Mutating an antibody against an SbtR-like regulator

The target is a transcriptional regulator SbtR-like C-terminal domain-containing protein from Actinomycetes: MVESGIDAVAEAGPALGGSLPPGEALDRWIQRFAELLGTKRGLASALHSGDPAFAGLPDYFTSRLGPALEALLDAARADGAVRGDVDAEEVLHAITVLCRPVPGRGPEYNRRVVGVFVDGLRTRR

The starting antibody Fv, numbered sequentially along each chain: VH: DVQLQESGPSLVKPSQTLSLTCSVTGDSITNERWSWIRKFPGNRLEYMGYVSSGGRTYYNPSLKSRISITRDTSKNQYYLDLNSVTTEDTATYYCANMFRGYWGQGTLVTVSA VL: DIVLTQSPATLSVTPGNSVSLSCRASQSVFNYLHWYQQKSHESPRLLIKYAKKLESGIPSRFSGSGSGTDFTLSINSVETEDFGMYFCQQSLQKPLTFGGGTKLEIK

Backbone model:
């Protein structure tokens, strides 16, 4: 179940990249990624645990979503839409941290903070 | 304007290490991903690997553990080391930024006894 | 590794005529396909990125088409400076791979 959600987000990357300007494709993809993390409320925390029950999940997560994000980020960078000094691994990590549930806050809080981060990627380099 | 320039020996003996330098001007190497590509006799191009803006590396599995890419941010240079070369490593070597389409002029390295 | 197969290997053309060069991928690369030109004693020059996007400074007689596995580089009214090697390159999957090239030569 969780792996099928990860696969769906990973597969959406190239489709968005083929149909939208690169900066928009990246933005839309990150929104879907944040939505996955919001729907699976424990997923972000499980990715950072050492719990044997989740062994293999971080590698699966990274192996599926890393390449999708990298391709979108590379295209956006080549188009001049985002800064060149941030790696896909850094963005992936940042989004998962920002999407951890905050007591007393709903997923809209996390989406807003992710939005601020994504705006920071859109700089003049 | 960003410019890339390869430098290093043009002749290397088999079993030695091939070492090349790419000097970058017009931008900081910490802002982008920087690659090495080689072109064999017969016009076959091979992507060798990169160093990222954060200093992480990727190497083509075809080069096994023979390749190392490093950088010196104070000199704005990045480097290729290819160990245990054979005559099959004879090629023109390019440094490049694949995203921006910036390429060095290329340097021919001949591996010969 | 994703294999890119270019055809024909050599294409002879009279200046003023138009040509099309083919690149076929062993699996879908979506639009993550780029075209380079390389003339003798020069470094590769990026012409088209992401299947169809003409790079700044490249003449409008160059155009790209296709998606998925089948891609075409078209040159309208070939000029004498266009003769040389043409390579396709995919960026979807590491390692990045290049096609074997098409040599465009004068007929």
């Amino acid at each position: 179940m969780v792996e099928s959600g990860i696969d769906a987000v990973a597969e959406a990357g190239p489709a968005l990249g083929g149909s939208l300007p690169p900066g928009e494709a990246l933005d839309r993809w990150i929104q879907r990624f944040a939505e996955l993390l919001g729907t699976k409320r424990g997923l972000a925390s499980a990715l950072h645990s050492g719990d044997p029950a989740f062994a293999g999940l971080p590698d699966y997560f990274t192996s599926r979503l890393g390449p999708a994000l990298e391709a979108l980020l590379d295209a956006a960078r080549a188009d001049g839409a985002v800064r060149g000094d941030v790696d896909a691994e850094e963005v992936l990590h940042a989004i998962t941290v920002l999407c951890r549930p905050v007591p007393g806050r709903g997923p809209e809080y996390n989406r807003r903070v992710v939005g601020v981060f994504v705006d920071g990627l859109r700089t003049r380099r | 304007d960003v410019q890339l320039q390869e430098s290093g020996p043009s002749l290397v003996k088999p079993s030695q290490t091939l070492s090349l330098t790419c000097s970058v001007t017009g931008d900081s190497i910490t802002n982008e991903r920087w690659s090495w590509i080689r072109k064999f006799p017969g016009n076959r191009l091979e992507y060798m690997g990169y160093v990222s803006s954060g200093g992480r590396t990727y190497y083509n599995p075809s080069l096994k553990s023979r390749i190392s890419i490093t950088r010196d941010t104070s000199k704005n240079q990045y480097y290729l080391d290819l160990n245990s070369v054979t005559t099959e490593d004879t090629a023109t070597y390019y440094c490049a930024n694949m995203f921006r389409g910036y390429w060095g002029q290329g340097t021919l390295v001949t591996v010969s006894a | 590794d994703i294999v890119l197969t270019q055809s024909p290997a050599t294409l002879s053309v009279t200046p003023g005529n138009s040509v099309s060069l083919s690149c076929r991928a062993s699996q879908s690369v979506f639009n993550y396909l780029h075209w380079y030109q390389q003339k003798s004693h020069e470094s590769p020059r990026l012409l088209i990125k992401y299947a169809k996007k003409l790079e700044s400074g490249i003449p409008s007689r160059f155009s790209g088409s296709g998606s998925g596995t089948d891609f075409t580089l078209s040159i309208n009214s070939v000029e004498t400076e266009d003769f040389g090697m043409y390579f396709c390159q995919q960026s979807l999957q590491k390692p990045l791979t290049f096609g074997g090239g098409t040599k465009l030569e004068i007929k």

All structures and outcomes here come from computation, and none has been measured.

Light-chain Y32, in CDR-L1, rests against target A71. What does Y32M do? The variant ranks far lower than the start, and no reliable binding pose emerges. A flexible methionine probably cannot reproduce the ring's broad contact with the helix.

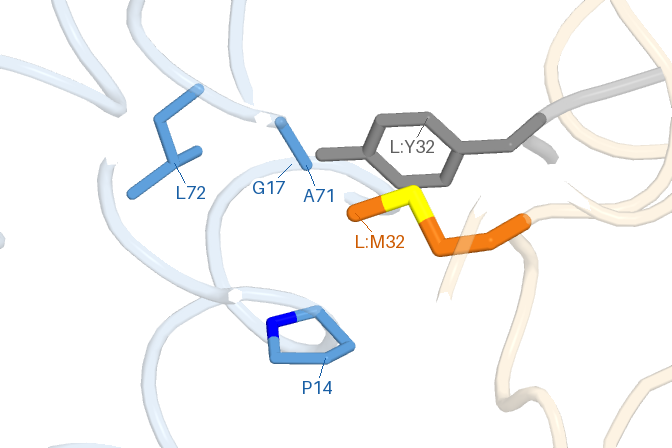
Light-chain Y32M near target P14, G17, A71 and L72, with the old side chain gray, the new one orange and the target blue. Only one of the repeated predictions is pictured each time, with dashes for its possible hydrogen bonds; only those that persist from model to model count as bonds in the text.

What about heavy-chain E32N together with light-chain N31A? The glutamate, in CDR-H1, grazes target G84, while the asparagine, in CDR-L1, hydrogen-bonds to the backbone of target G17 and lies against G18. The pair is predicted to be very harmful, leaving the pose uncertain. Alanine cannot make that side-chain hydrogen bond, but neither mutation can be blamed alone.

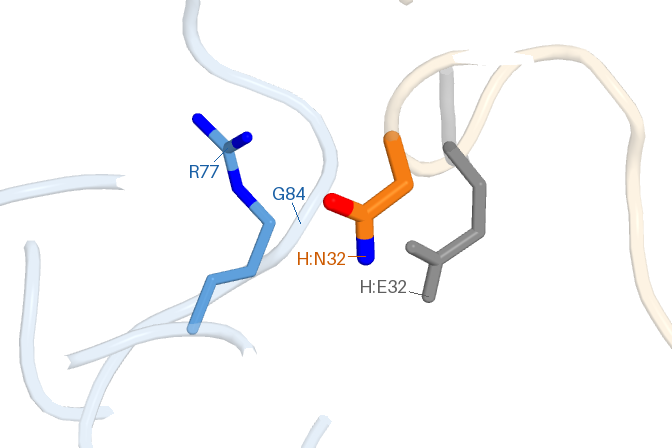
Heavy-chain E32N, overlaid on the earlier pose, near target R77 and G84.

Light-chain K49, a framework residue, hydrogen-bonds to the backbone of target A78. How does K49L fare? It ranks higher and becomes the running best. Leucine only brushes A78, but neighboring light-chain Y50 gains a hydrogen bond to the backbone of target A75. The benefit may come from the tyrosine settling differently.

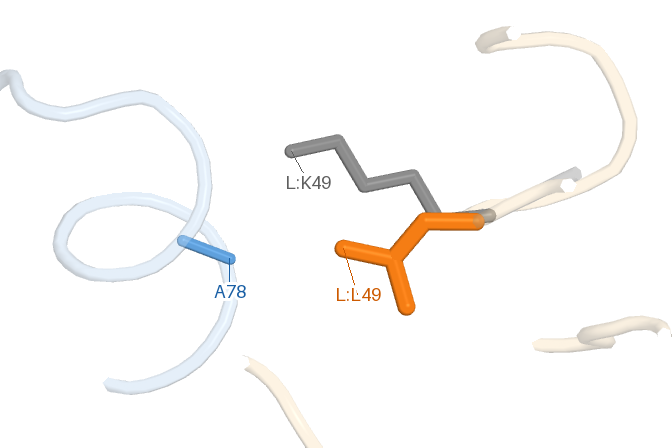
Light-chain K49L beside target A78.

In CDR-H3, heavy-chain R100 hydrogen-bonds to the backbone of target R77. What follows from R100L? This mutation is expected to enhance affinity and joins K49L in the running best. Leucine lightly touches target R77 and A78. Heavy-chain E32 now forms a salt bridge with R77, heavy-chain R33 no longer crowds that like charge, and heavy-chain Y50 packs against target E70. Less positive charge around the target's arginine is a plausible explanation.

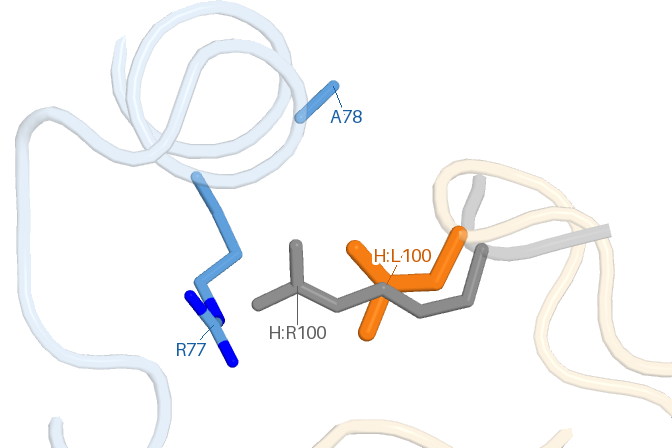
Heavy-chain R100L beside target R77 and A78.

Light-chain Y50, in CDR-L2, both covers target A75 and bonds to its backbone. What happens with Y50G? The variant falls far below the running best, and its pose cannot be placed with confidence. Glycine offers neither ring nor hydroxyl, and may also loosen the loop.

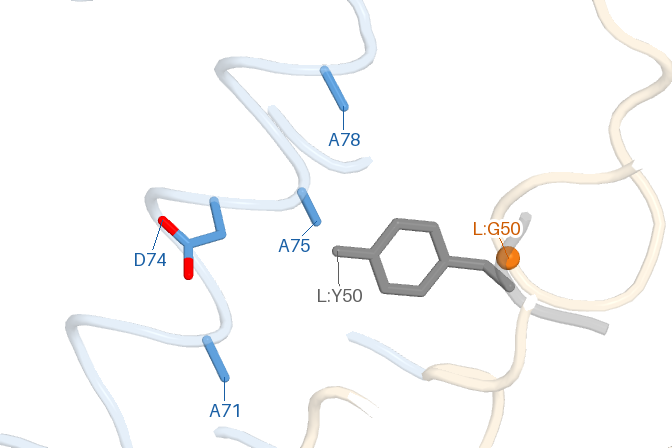
Light-chain Y50G near target A71, D74, A75 and A78.

In CDR-L3, light-chain K94 makes a salt bridge with target E70. Does K94R change anything? It is predicted to be harmless but no improvement, so lysine stays. Arginine forms the same bridge, suggesting that either positive side chain serves.

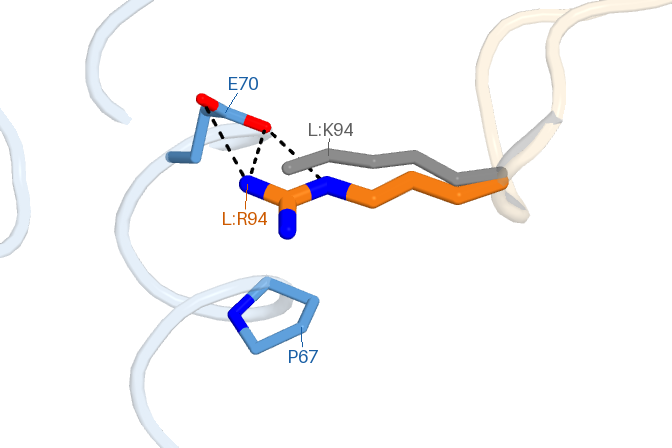
Light-chain K94R near target P67 and E70.

In the running best, light-chain Y32 lies against target P14 as well as A71. How does Y32E compare? It is expected to reduce affinity sharply, and yields no dependable pose. A carboxylate is a poor partner for proline and alanine, and since uncharged methionine also ranks far lower, the ring's shape probably matters.

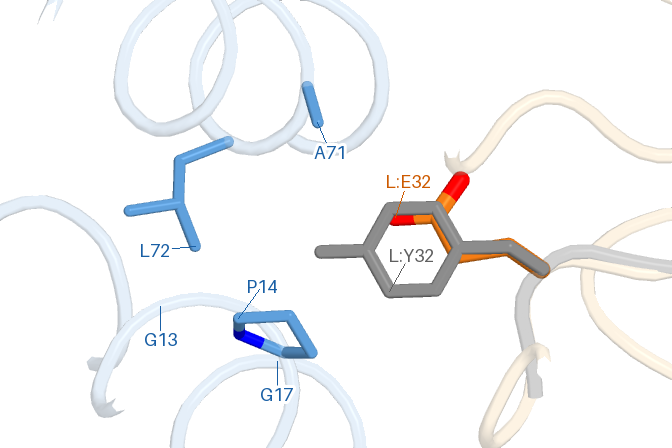
Light-chain Y32E, overlaid on the earlier pose, near target G13, P14, G17, A71 and L72.

Nearby, light-chain F30 packs against target P14 and A15. What does the added hydroxyl of F30Y do? The ranking holds level, and the running best stands. Tyrosine keeps the same contacts, so the shared ring appears to do the work.

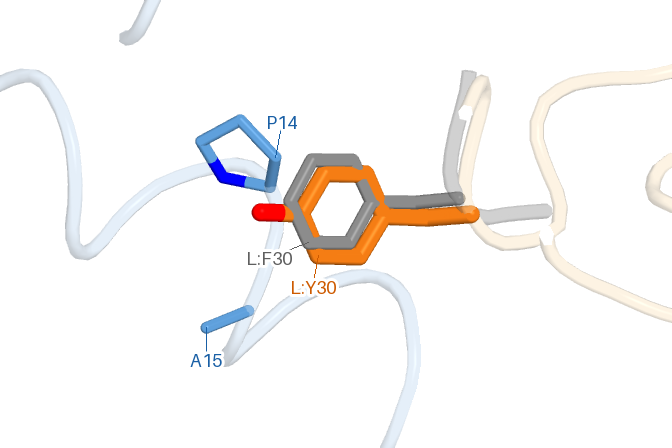
Light-chain F30Y against target P14 and A15.

And if light-chain F30Y, over that same patch, is paired with heavy-chain G54R? This CDR-H2 glycine only skims target D87 and E90. The combination ranks about the same and is not kept. Arginine lies along both acids and hydrogen-bonds to the backbone of target D85, while the tyrosine packs as before. These added contacts bring no predicted gain.

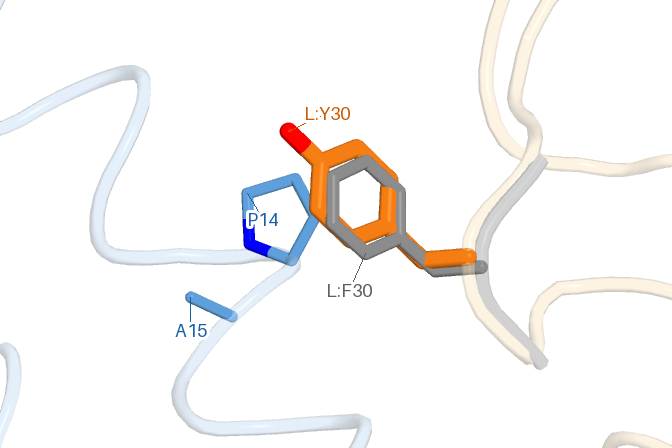
Light-chain F30Y, from the paired variant, beside target P14 and A15.

What does heavy-chain G54R do alone, again replacing that faint touch on target D87 and E90? Expected affinity is essentially unchanged, and glycine stays. Arginine packs against the acids without forming a salt bridge, and heavy-chain N31 loses its backbone hydrogen bond to target D85. Nearby opposite charges evidently do not guarantee a useful pairing.

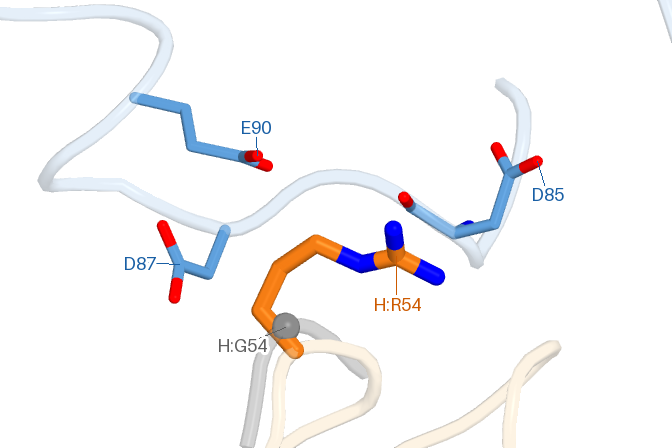
Heavy-chain G54R near target D85, D87 and E90.

Heavy-chain R33, in CDR-H1, packs against target E70 and forms salt bridges with E70 and D74. What comes of R33K, combined with light-chain F30Y at target P14 and A15? The pair is predicted to be helpful, and both mutations enter the running best. Lysine retains the bridges and tyrosine the packing. The heavy-chain G54 backbone gains a hydrogen bond to target D87, while heavy-chain N31 loses its bond to D85. Since F30Y alone is neutral, R33K is the likelier cause, perhaps because its smaller charged tip fits the acids better.

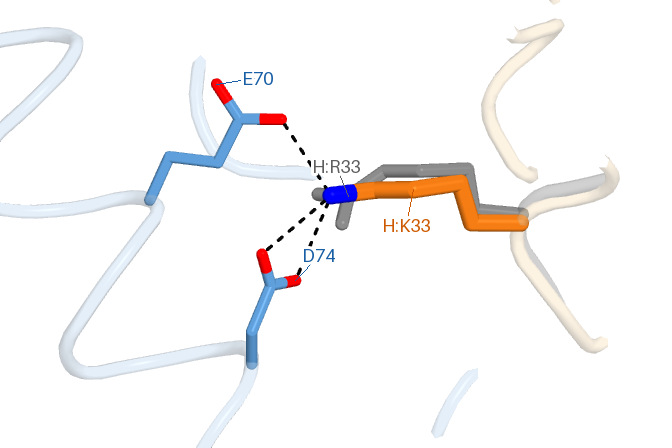
Heavy-chain R33K beside target E70 and D74.

Heavy-chain N31, in CDR-H1, now just grazes target G84 and D85, while light-chain Y50 still packs and hydrogen-bonds at target A75. What is the effect of heavy-chain N31G with light-chain Y50F? This variant ranks far lower. Phenylalanine keeps the packing but loses the bond, and glycine remains a marginal contact. Heavy-chain E32 gains a backbone bond to target G84, but heavy-chain Y50, S52 and S53 all lose contacts, and heavy-chain K33 nears the like charge of target R77. The missing hydroxyl is a suspect, consistent with Y50G, though a more flexible CDR-H1 could also contribute.

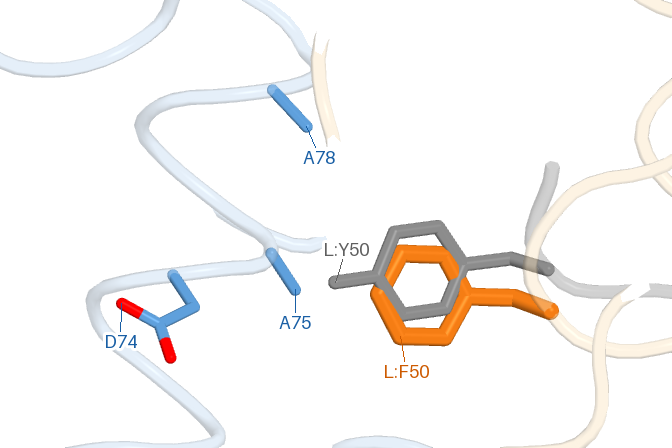
Light-chain Y50F near target D74, A75 and A78.

Heavy-chain S53, in CDR-H2, hydrogen-bonds to the backbone of target G84 and packs against D85, while light-chain L49 brushes target A78. Where does heavy-chain S53A with the light-chain reversal L49K land? It ranks level with the running best and is not adopted. Alanine keeps the D85 contact and bonds through its backbone to target D87, and lysine recovers its bond to A78. Heavy-chain N31 and L100 gain contacts as heavy-chain Y50 and S52 lose packing. These shifts may offset each other, so leucine's advantage could depend on its surroundings.

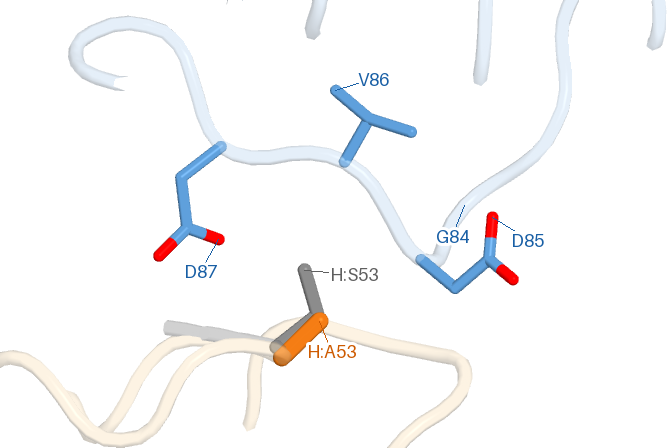
Heavy-chain S53A beside target G84, D85, V86 and D87.

Suppose heavy-chain S53A, at that G84–D85 contact, comes with heavy-chain E32N, whose glutamate bridges to target R77? The pair is predicted to be harmless, without displacing the running best. Asparagine hydrogen-bonds to R77 and, backbone to backbone, to G84, while alanine again touches D85 and bonds to D87. Heavy-chain K33 packs against target E70 but approaches R77, and heavy-chain Y50 and S52 lose packing. Tolerance of E32N here points toward light-chain N31A as the cause of the earlier drop, although the background differs.

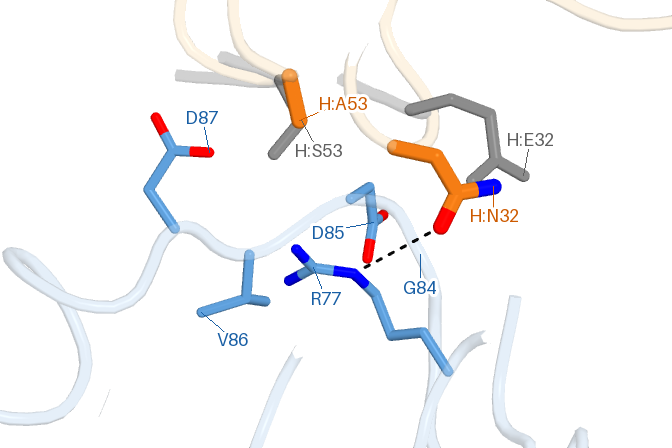
Heavy-chain S53A and E32N near target R77, G84, D85, V86 and D87.

The overall best carries light-chain F30Y and K49L with heavy-chain R33K and R100L. It ranks far higher than the start, and its interface is predicted with confidence.

Its sequence is: VH: DVQLQESGPSLVKPSQTLSLTCSVTGDSITNEKWSWIRKFPGNRLEYMGYVSSGGRTYYNPSLKSRISITRDTSKNQYYLDLNSVTTEDTATYYCANMFLGYWGQGTLVTVSA VL: DIVLTQSPATLSVTPGNSVSLSCRASQSVYNYLHWYQQKSHESPRLLILYAKKLESGIPSRFSGSGSGTDFTLSINSVETEDFGMYFCQQSLQKPLTFGGGTKLEIK

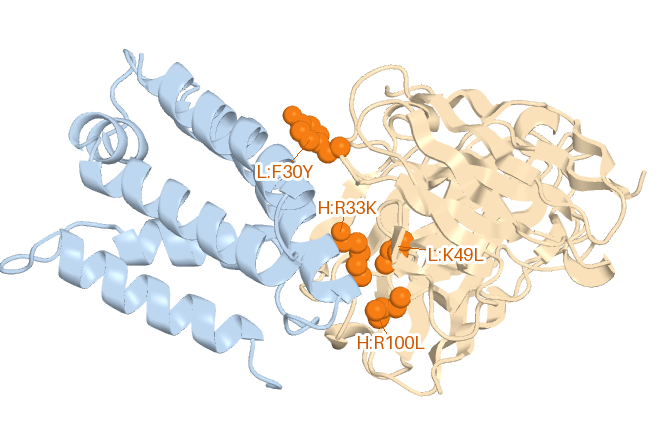
The final complex, with the target pale blue, the antibody pale orange and side chains that differ from the start as orange spheres.

So what does this target want? The predictions favor aromatic rings on its proline and alanine surfaces: tyrosine at light-chain 32 over target P14 and A71, tyrosine at light-chain 50 bonding to target A75, and phenylalanine or tyrosine at light-chain 30. They favor positive partners for target E70 and D74, with lysine at heavy-chain 33 and lysine or arginine at light-chain 94. Near target R77 and A78, they favor glutamate or possibly asparagine at heavy-chain 32, and leucine at heavy-chain 100 and light-chain 49.

The modelled interface also uses heavy-chain Y50 at target E70, heavy-chain F99 at D74, light-chain K53 at D79, light-chain L92 at P14, and small residues at heavy-chain 52 to 54 along the target's G84–D87 loop. The predictions argue against replacing light-chain Y32 or Y50 or putting arginine at heavy-chain 100, and suggest caution with either chain's N31.